Nanobody variants against an ABM domain-containing protein

The target is an ABM domain-containing protein: MTATNASSGPGFAVLYRWRLHSGSESAFIEAWSKVSGLLRSERGSLGSRLHRGADGLWYSYAQWPSAEARDVAFALGSVDPVASAQMAKAVSERFPEIVLDPVADFMLPMGADGS

Starting nanobody, numbered sequentially along the chain: QVQLVESGGGLVQAGGSLRLSCAASGLTDDSYAVAWFRRAPGKEREFVAAIKLESGRTYYADSVKGRFTISRDHAKNTVSLQMNSLRPEDTAVYYCAAILLDIGYGLTDPDGYDYWGQGTRVTVSA

Predicted starting complex, target first:
Amino acid sequence: MTATNASSGPGFAVLYRWRLHSGSESAFIEAWSKVSGLLRSERGSLGSRLHRGADGLWYSYAQWPSAEARDVAFALGSVDPVASAQMAKAVSERFPEIVLDPVADFMLPMGADGS
Amino acid sequence: QVQLVESGGGLVQAGGSLRLSCAASGLTDDSYAVAWFRRAPGKEREFVAAIKLESGRTYYADSVKGRFTISRDHAKNTVSLQMNSLRPEDTAVYYCAAILLDIGYGLTDPDGYDYWGQGTRVTVSA
């Protein structure tokens, strides 16, 4: 039986989903990057990755130390209201988040490209 | 079709109590949070309180902590705001709103809320 080390990964992960207005992709990436960077530097996020799905939706995978840590960060309001407005303007449809419980982790470490 | 309808507003004397209700039809997904905002004449919308439907966790503006209580009645699909120890500065139109949180906006940001009720007026006389 193989089990993930209980202290080795994020306690909480979440997948966010959006549909974007056609032509708004660059503006969304810029604003998403600004917000995500600030969440990591100022609000305790463990990082996130933005993906363009083959189904036409956009997906952000995000990691947090716990669901509570994420809730505290979101109770403080936007980290950057200008960037938040730019994100919102690019989005044509929002979808409910998908909460993910990390149970095993075989990802290779992301090291040298973290700067 | 999410539809939010507030009720329970009225005139009350300072020190009194009032209970607002928000009927939230079409909110079939507990991923939403529901909040109360208020707008006094000549002012911007101000966050009052919120409840996350999935967890039941509640949040309050500092100006109302200890006086206001937000709660959800699952059976009636309603969110209520119990307002005690009312003051003249609580006079405002109170709005119920619903948000599907993502990374862009938080609970206190009115610009992030997708659905809004039409408001119910609360007047607190001295």

All structures and outcomes here come from computation, not from measurement.

With Y105→N and G106→Q in the binder's CDR3, predicted binding is far weaker than for the starting design. Y105 originally rests against target S84 and hydrogen-bonds to the backbone of A85, while G106 grazes target F74, G77 and S78. The variant cannot be placed reliably on the target. Losing the ring or crowding the glycine site could each be responsible. The starting design remains the current lead.

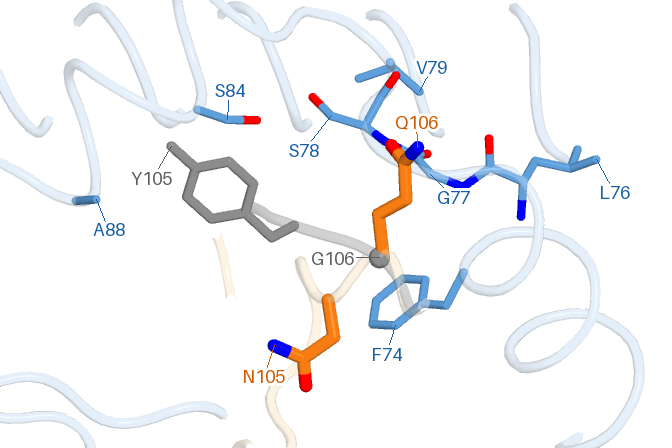
Y105→N and G106→Q near target F74, G77, S78 and S84, with old side chains gray, new ones orange and target residues blue. These views use one predicted model apiece and draw its polar contacts as dashes; only those that persist from model to model count as bonds in the text.

T108→F and D109→Y, further along CDR3, send predicted binding sharply down. In the current lead, T108 only brushes target A75, L76 and G77, whereas D109 lies against target G77 and S78 and hydrogen-bonds to the S78 backbone. No dependable binding geometry emerges for the variant. Two aromatic rings may be too bulky beside this target loop, but their effects cannot be separated.

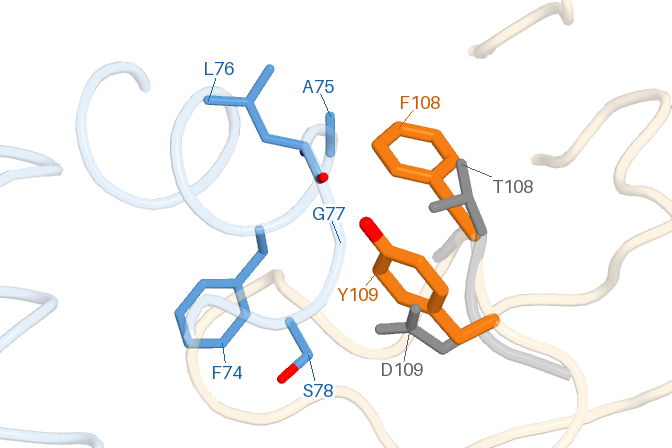
T108→F and D109→Y beside target residues F74 to S78.

If D29→I in CDR1 is made together with D109→Y, the binder is expected to bind much worse. Binder D29 normally touches target P96, and the variant's placement is too uncertain to show new contacts. D109→Y is shared with the previous variant, which casts suspicion on it, although it is never tried alone.

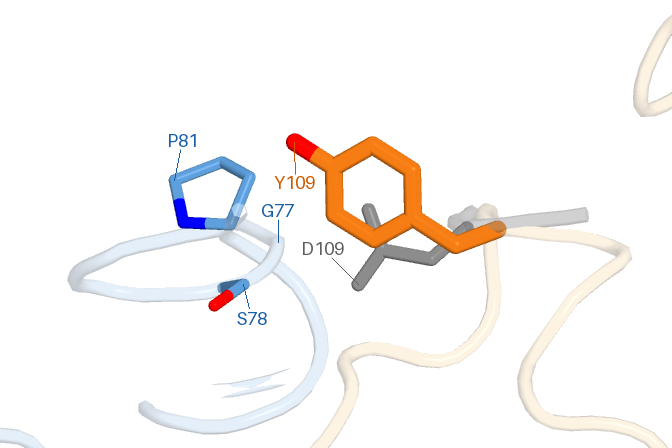
D109→Y near target G77, S78 and P81.

Modelling Y105→I alone suggests far poorer binding. Isoleucine is hydrophobic, but it offers neither the flat ring that meets target S84 nor a hydroxyl to reach the A85 backbone. The variant has no trustworthy bound arrangement, so the explanation is an inference: tyrosine's shape, its hydrogen bond or both help to seat CDR3.

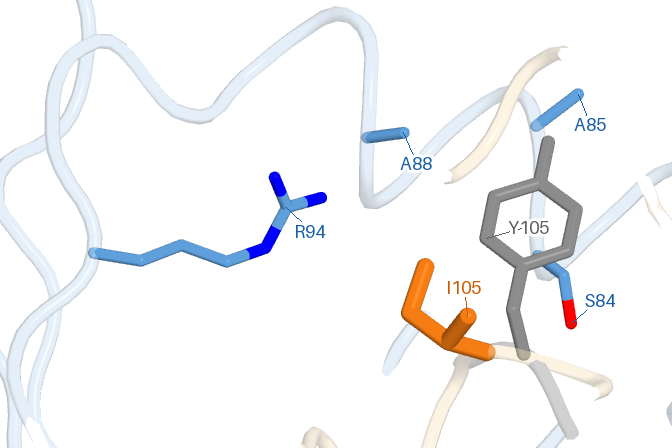
Y105→I near target S84, A85 and A88.

The I103→G variant, also in CDR3, is predicted to bind less strongly. I103 fills a hydrophobic pocket made of target Y16, W32, V35, L39, F74 and M87, and glycine keeps only glancing contact with Y16 and F74. Neighboring binder D102 also loses its hold on target W18. New hydrogen bonds from binder Y59 to target D71 and from binder L100 to target R94 apparently do not make up for the emptied pocket.

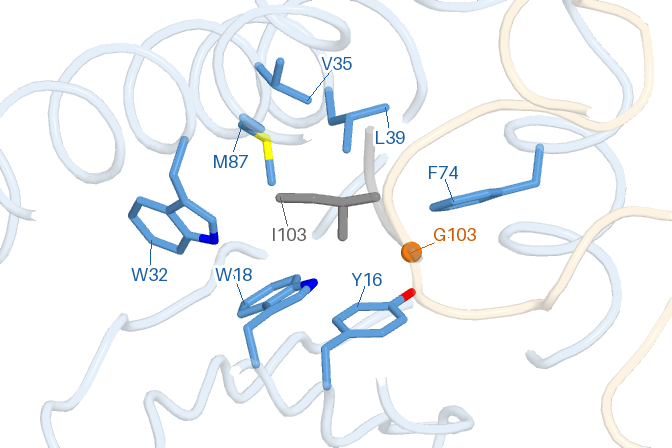
I103→G among target Y16, W32, V35, L39, F74 and M87.

Taken together, E54→R in CDR2 and T108→I in CDR3 strengthen the predicted interaction. E54 has no consistent partner, while R54 just reaches target E97 and V99. I108 settles against target L76 and G77, which threonine only skims. A positive charge near E97 and more nonpolar surface against L76 are both plausible benefits, and neither edit can take sole credit. Both carry forward in the current lead.

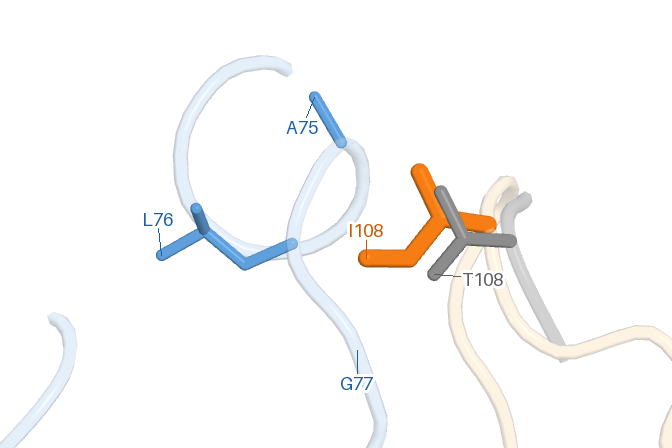
T108→I beside target A75, L76 and G77.

With D102→S and Y105→F in CDR3, modelled binding is far weaker than for the current lead. D102 hydrogen-bonds to target W18, forms a salt bridge with target R94 and lies against both. The short, neutral serine makes only faint contacts. F105 still meets target S84 but has no hydroxyl for the A85 backbone. The lost polar interactions probably explain the drop, in unknown shares.

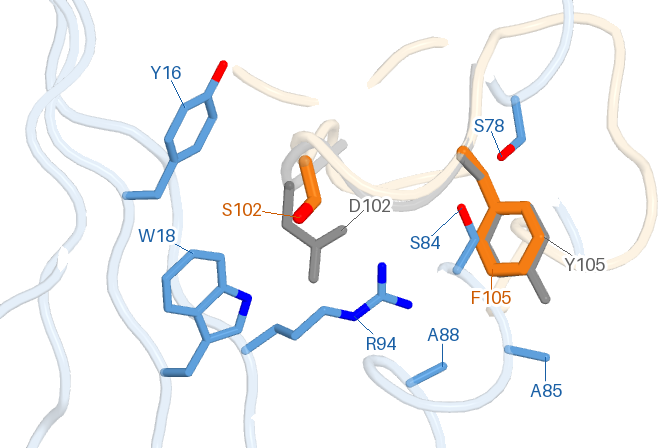
D102→S and Y105→F near target W18, S84, A85 and R94.

G104→L in the binder's CDR3 brings computed binding steeply down. The backbone hydrogen bond to target S84 survives, and leucine adds contact with target M87, A88 and R94. However, binder D102 no longer sits snugly against target W18 and R94, and binder I103 loses target V35. The added bulk seems to disturb neighbors whose fit matters more than the new contacts.

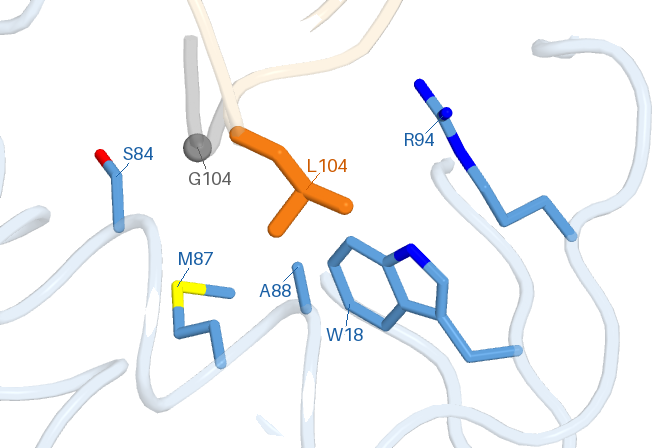
G104→L near target W18, S84, M87, A88 and R94.

If G104→N is made instead, the binder is expected to bind worse, though the penalty is smaller than with leucine. Asparagine keeps the backbone hydrogen bond, adds others to target S84, and leans on S84 and M87. Meanwhile, packing is lost between binder D102 and target R94, and between binder L107 and target A75. Since polar and nonpolar replacements both fall behind, the loop likely depends on glycine's small size or backbone freedom.

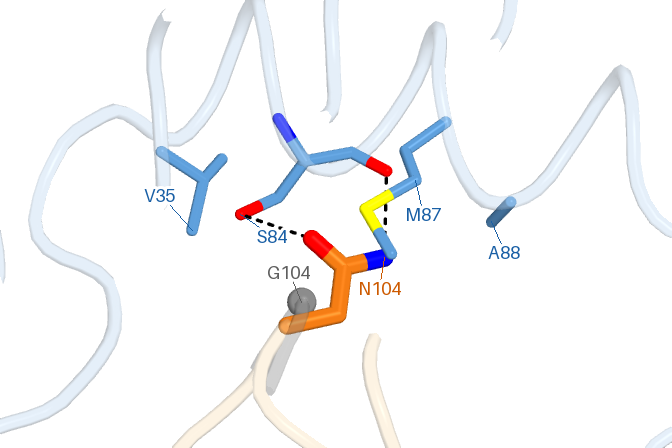
G104→N near target S84, M87 and A88.

Modelling K52→I in CDR2 suggests better binding. K52 forms a salt bridge with target D71 but also sits near the positive charge of target R70. Isoleucine gives up both the attraction and the repulsion, and rests against D71. Hydrogen bonds appear from binder S55 to D71 and from binder S31 to the backbone of target E97. A neutral side chain seems to suit this spot, even though binder R54 now approaches R70. The edit joins the current lead.

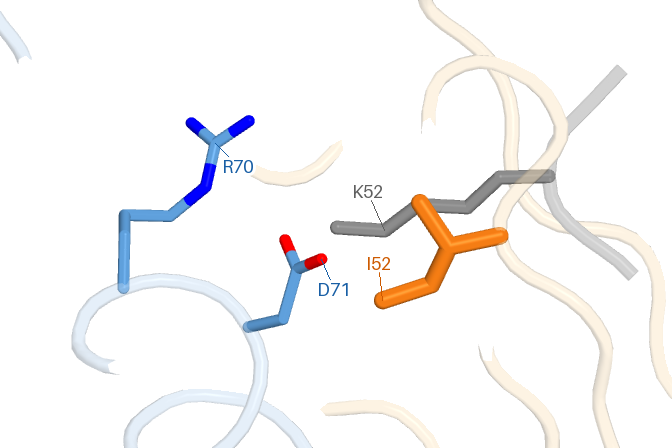
K52→I beside target R70 and D71.

The R57→N variant, also in CDR2, is predicted to bind about as strongly as the current lead. R57 lies along target E68 and D71 and forms a salt bridge with D71. Asparagine replaces these contacts with a hydrogen bond to D71, which suggests that the salt bridge is dispensable. R57 is retained.

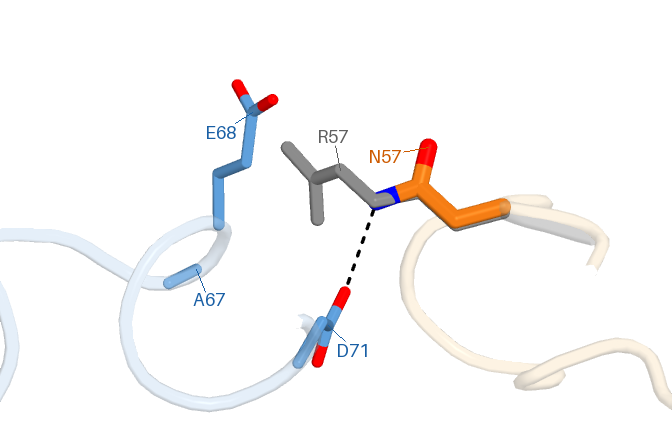
R57→N near target A67, E68 and D71.

The predicted effect of L101→P in CDR3 is to strengthen the interaction. L101 touches target F74 and makes a backbone hydrogen bond to target Y16. Proline loses that bond but contacts both R70 and F74 of the target, and binder A33, I52 and I99 also close in on F74. By restricting the backbone, proline may hold the loop in a shape that cradles this aromatic ring. The variant becomes the current lead.

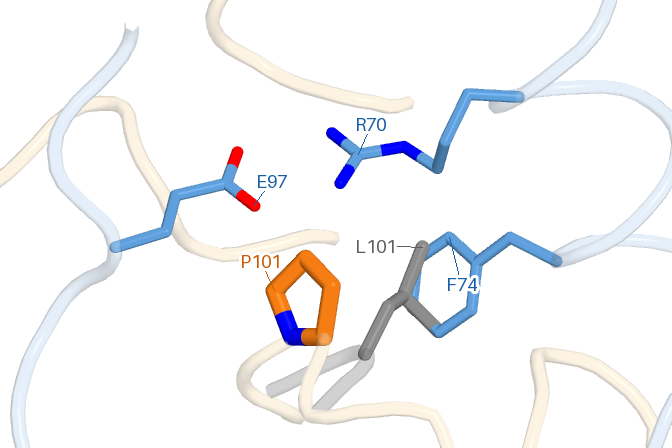
L101→P near target R70, F74 and E97.

With I52→Y and Y59→K in CDR2, predicted binding is much weaker. In the current lead, I52 sits against target D71 and F74, and Y59 covers target A75. The variant yields no reliable complex to inspect. Tyrosine may be too large at position 52, or lysine may be a poor partner for the nonpolar A75.

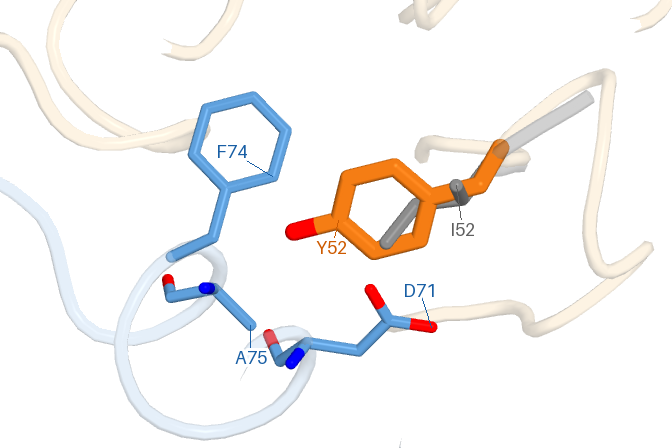
I52→Y near target D71, F74 and A75.

I52→R alone takes computed binding far below that of the current lead. Arginine restores a salt bridge to target D71, but it puts positive charge back beside target R70 and gives up contact with F74. Binder A33 also loses F74, and binder S31 loses its hydrogen bond to target E97. As with the original lysine, pairing with D71 appears to be worth less than a compact, uncharged fit.

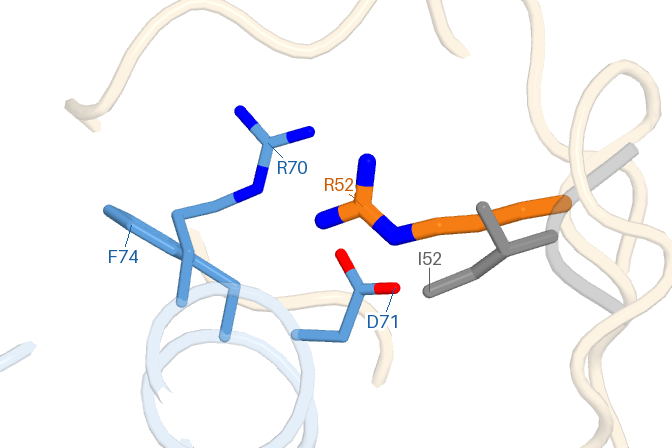
I52→R beside target R70, D71 and F74.

If D29→L and R57→Y are made, the binder is expected to bind about equally well. L29 does not maintain the aspartate's contact with target P96. Y57 trades the salt bridge for packing across target D71, V72 and A75. Elsewhere, binder L100 gains a backbone hydrogen bond to target R94, while binder S31 loses its bond to target E97. Gains and losses may cancel, or both sites may be tolerant. Neither edit is kept.

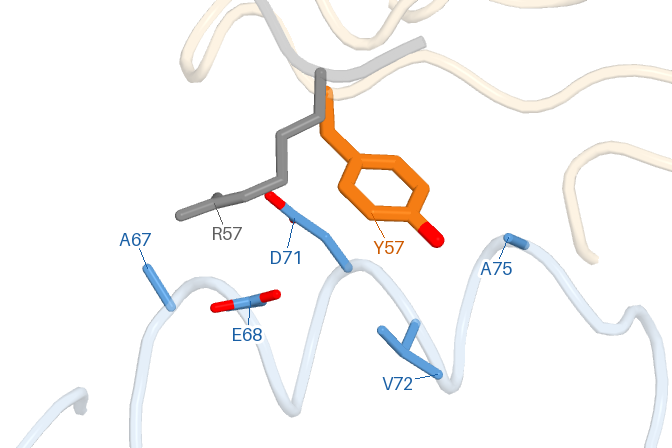
R57→Y near target E68, D71, V72 and A75.

The best design overall carries K52→I, E54→R, L101→P and T108→I. It is predicted to bind far better than the start, and its interface is modelled with confidence.

Final sequence: QVQLVESGGGLVQAGGSLRLSCAASGLTDDSYAVAWFRRAPGKEREFVAAIILRSGRTYYADSVKGRFTISRDHAKNTVSLQMNSLRPEDTAVYYCAAILPDIGYGLIDPDGYDYWGQGTRVTVSA

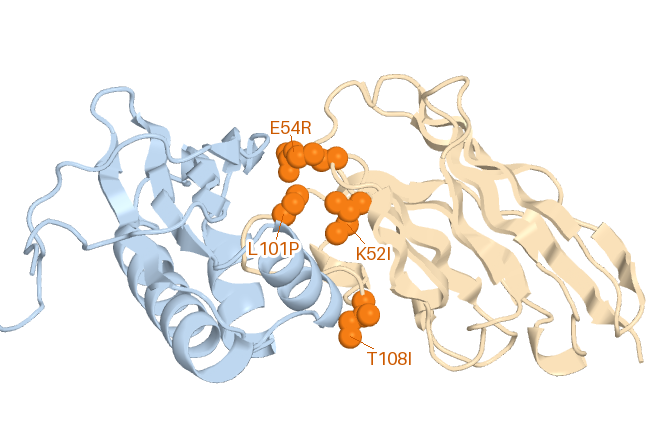
The whole final complex, with the target pale blue, the binder pale orange and the side chains that differ from the start as orange spheres.

Against this target, the predictions favor an interface carried by the binder's CDR3. Aspartate at 102 pairs with target W18 and R94, isoleucine at 103 fills the hydrophobic pocket, glycine at 104 leaves its neighbors room, and tyrosine at 105 meets target S84 and A85. Further along, binder L107 and D109 hydrogen-bond to the target backbone at F74 and S78.

They also favor compact, nonpolar side chains around target F74, namely isoleucine at binder position 52 and proline at 101. Binder I108, against target L76, and binder R54, which forms a salt bridge with target E97 in the final model, are supported only as a pair. Position 57 appears to accept varied chemistry.

The predictions argue against positive charge at binder position 52, emptying the pocket at 103, adding a side chain at 104 and replacing Y105. Tyrosine at 109 or 52 and serine at 102 are also suspect, on the evidence of paired edits only. Extra contacts are not enough in these models if they come at the expense of the close fit of neighboring residues.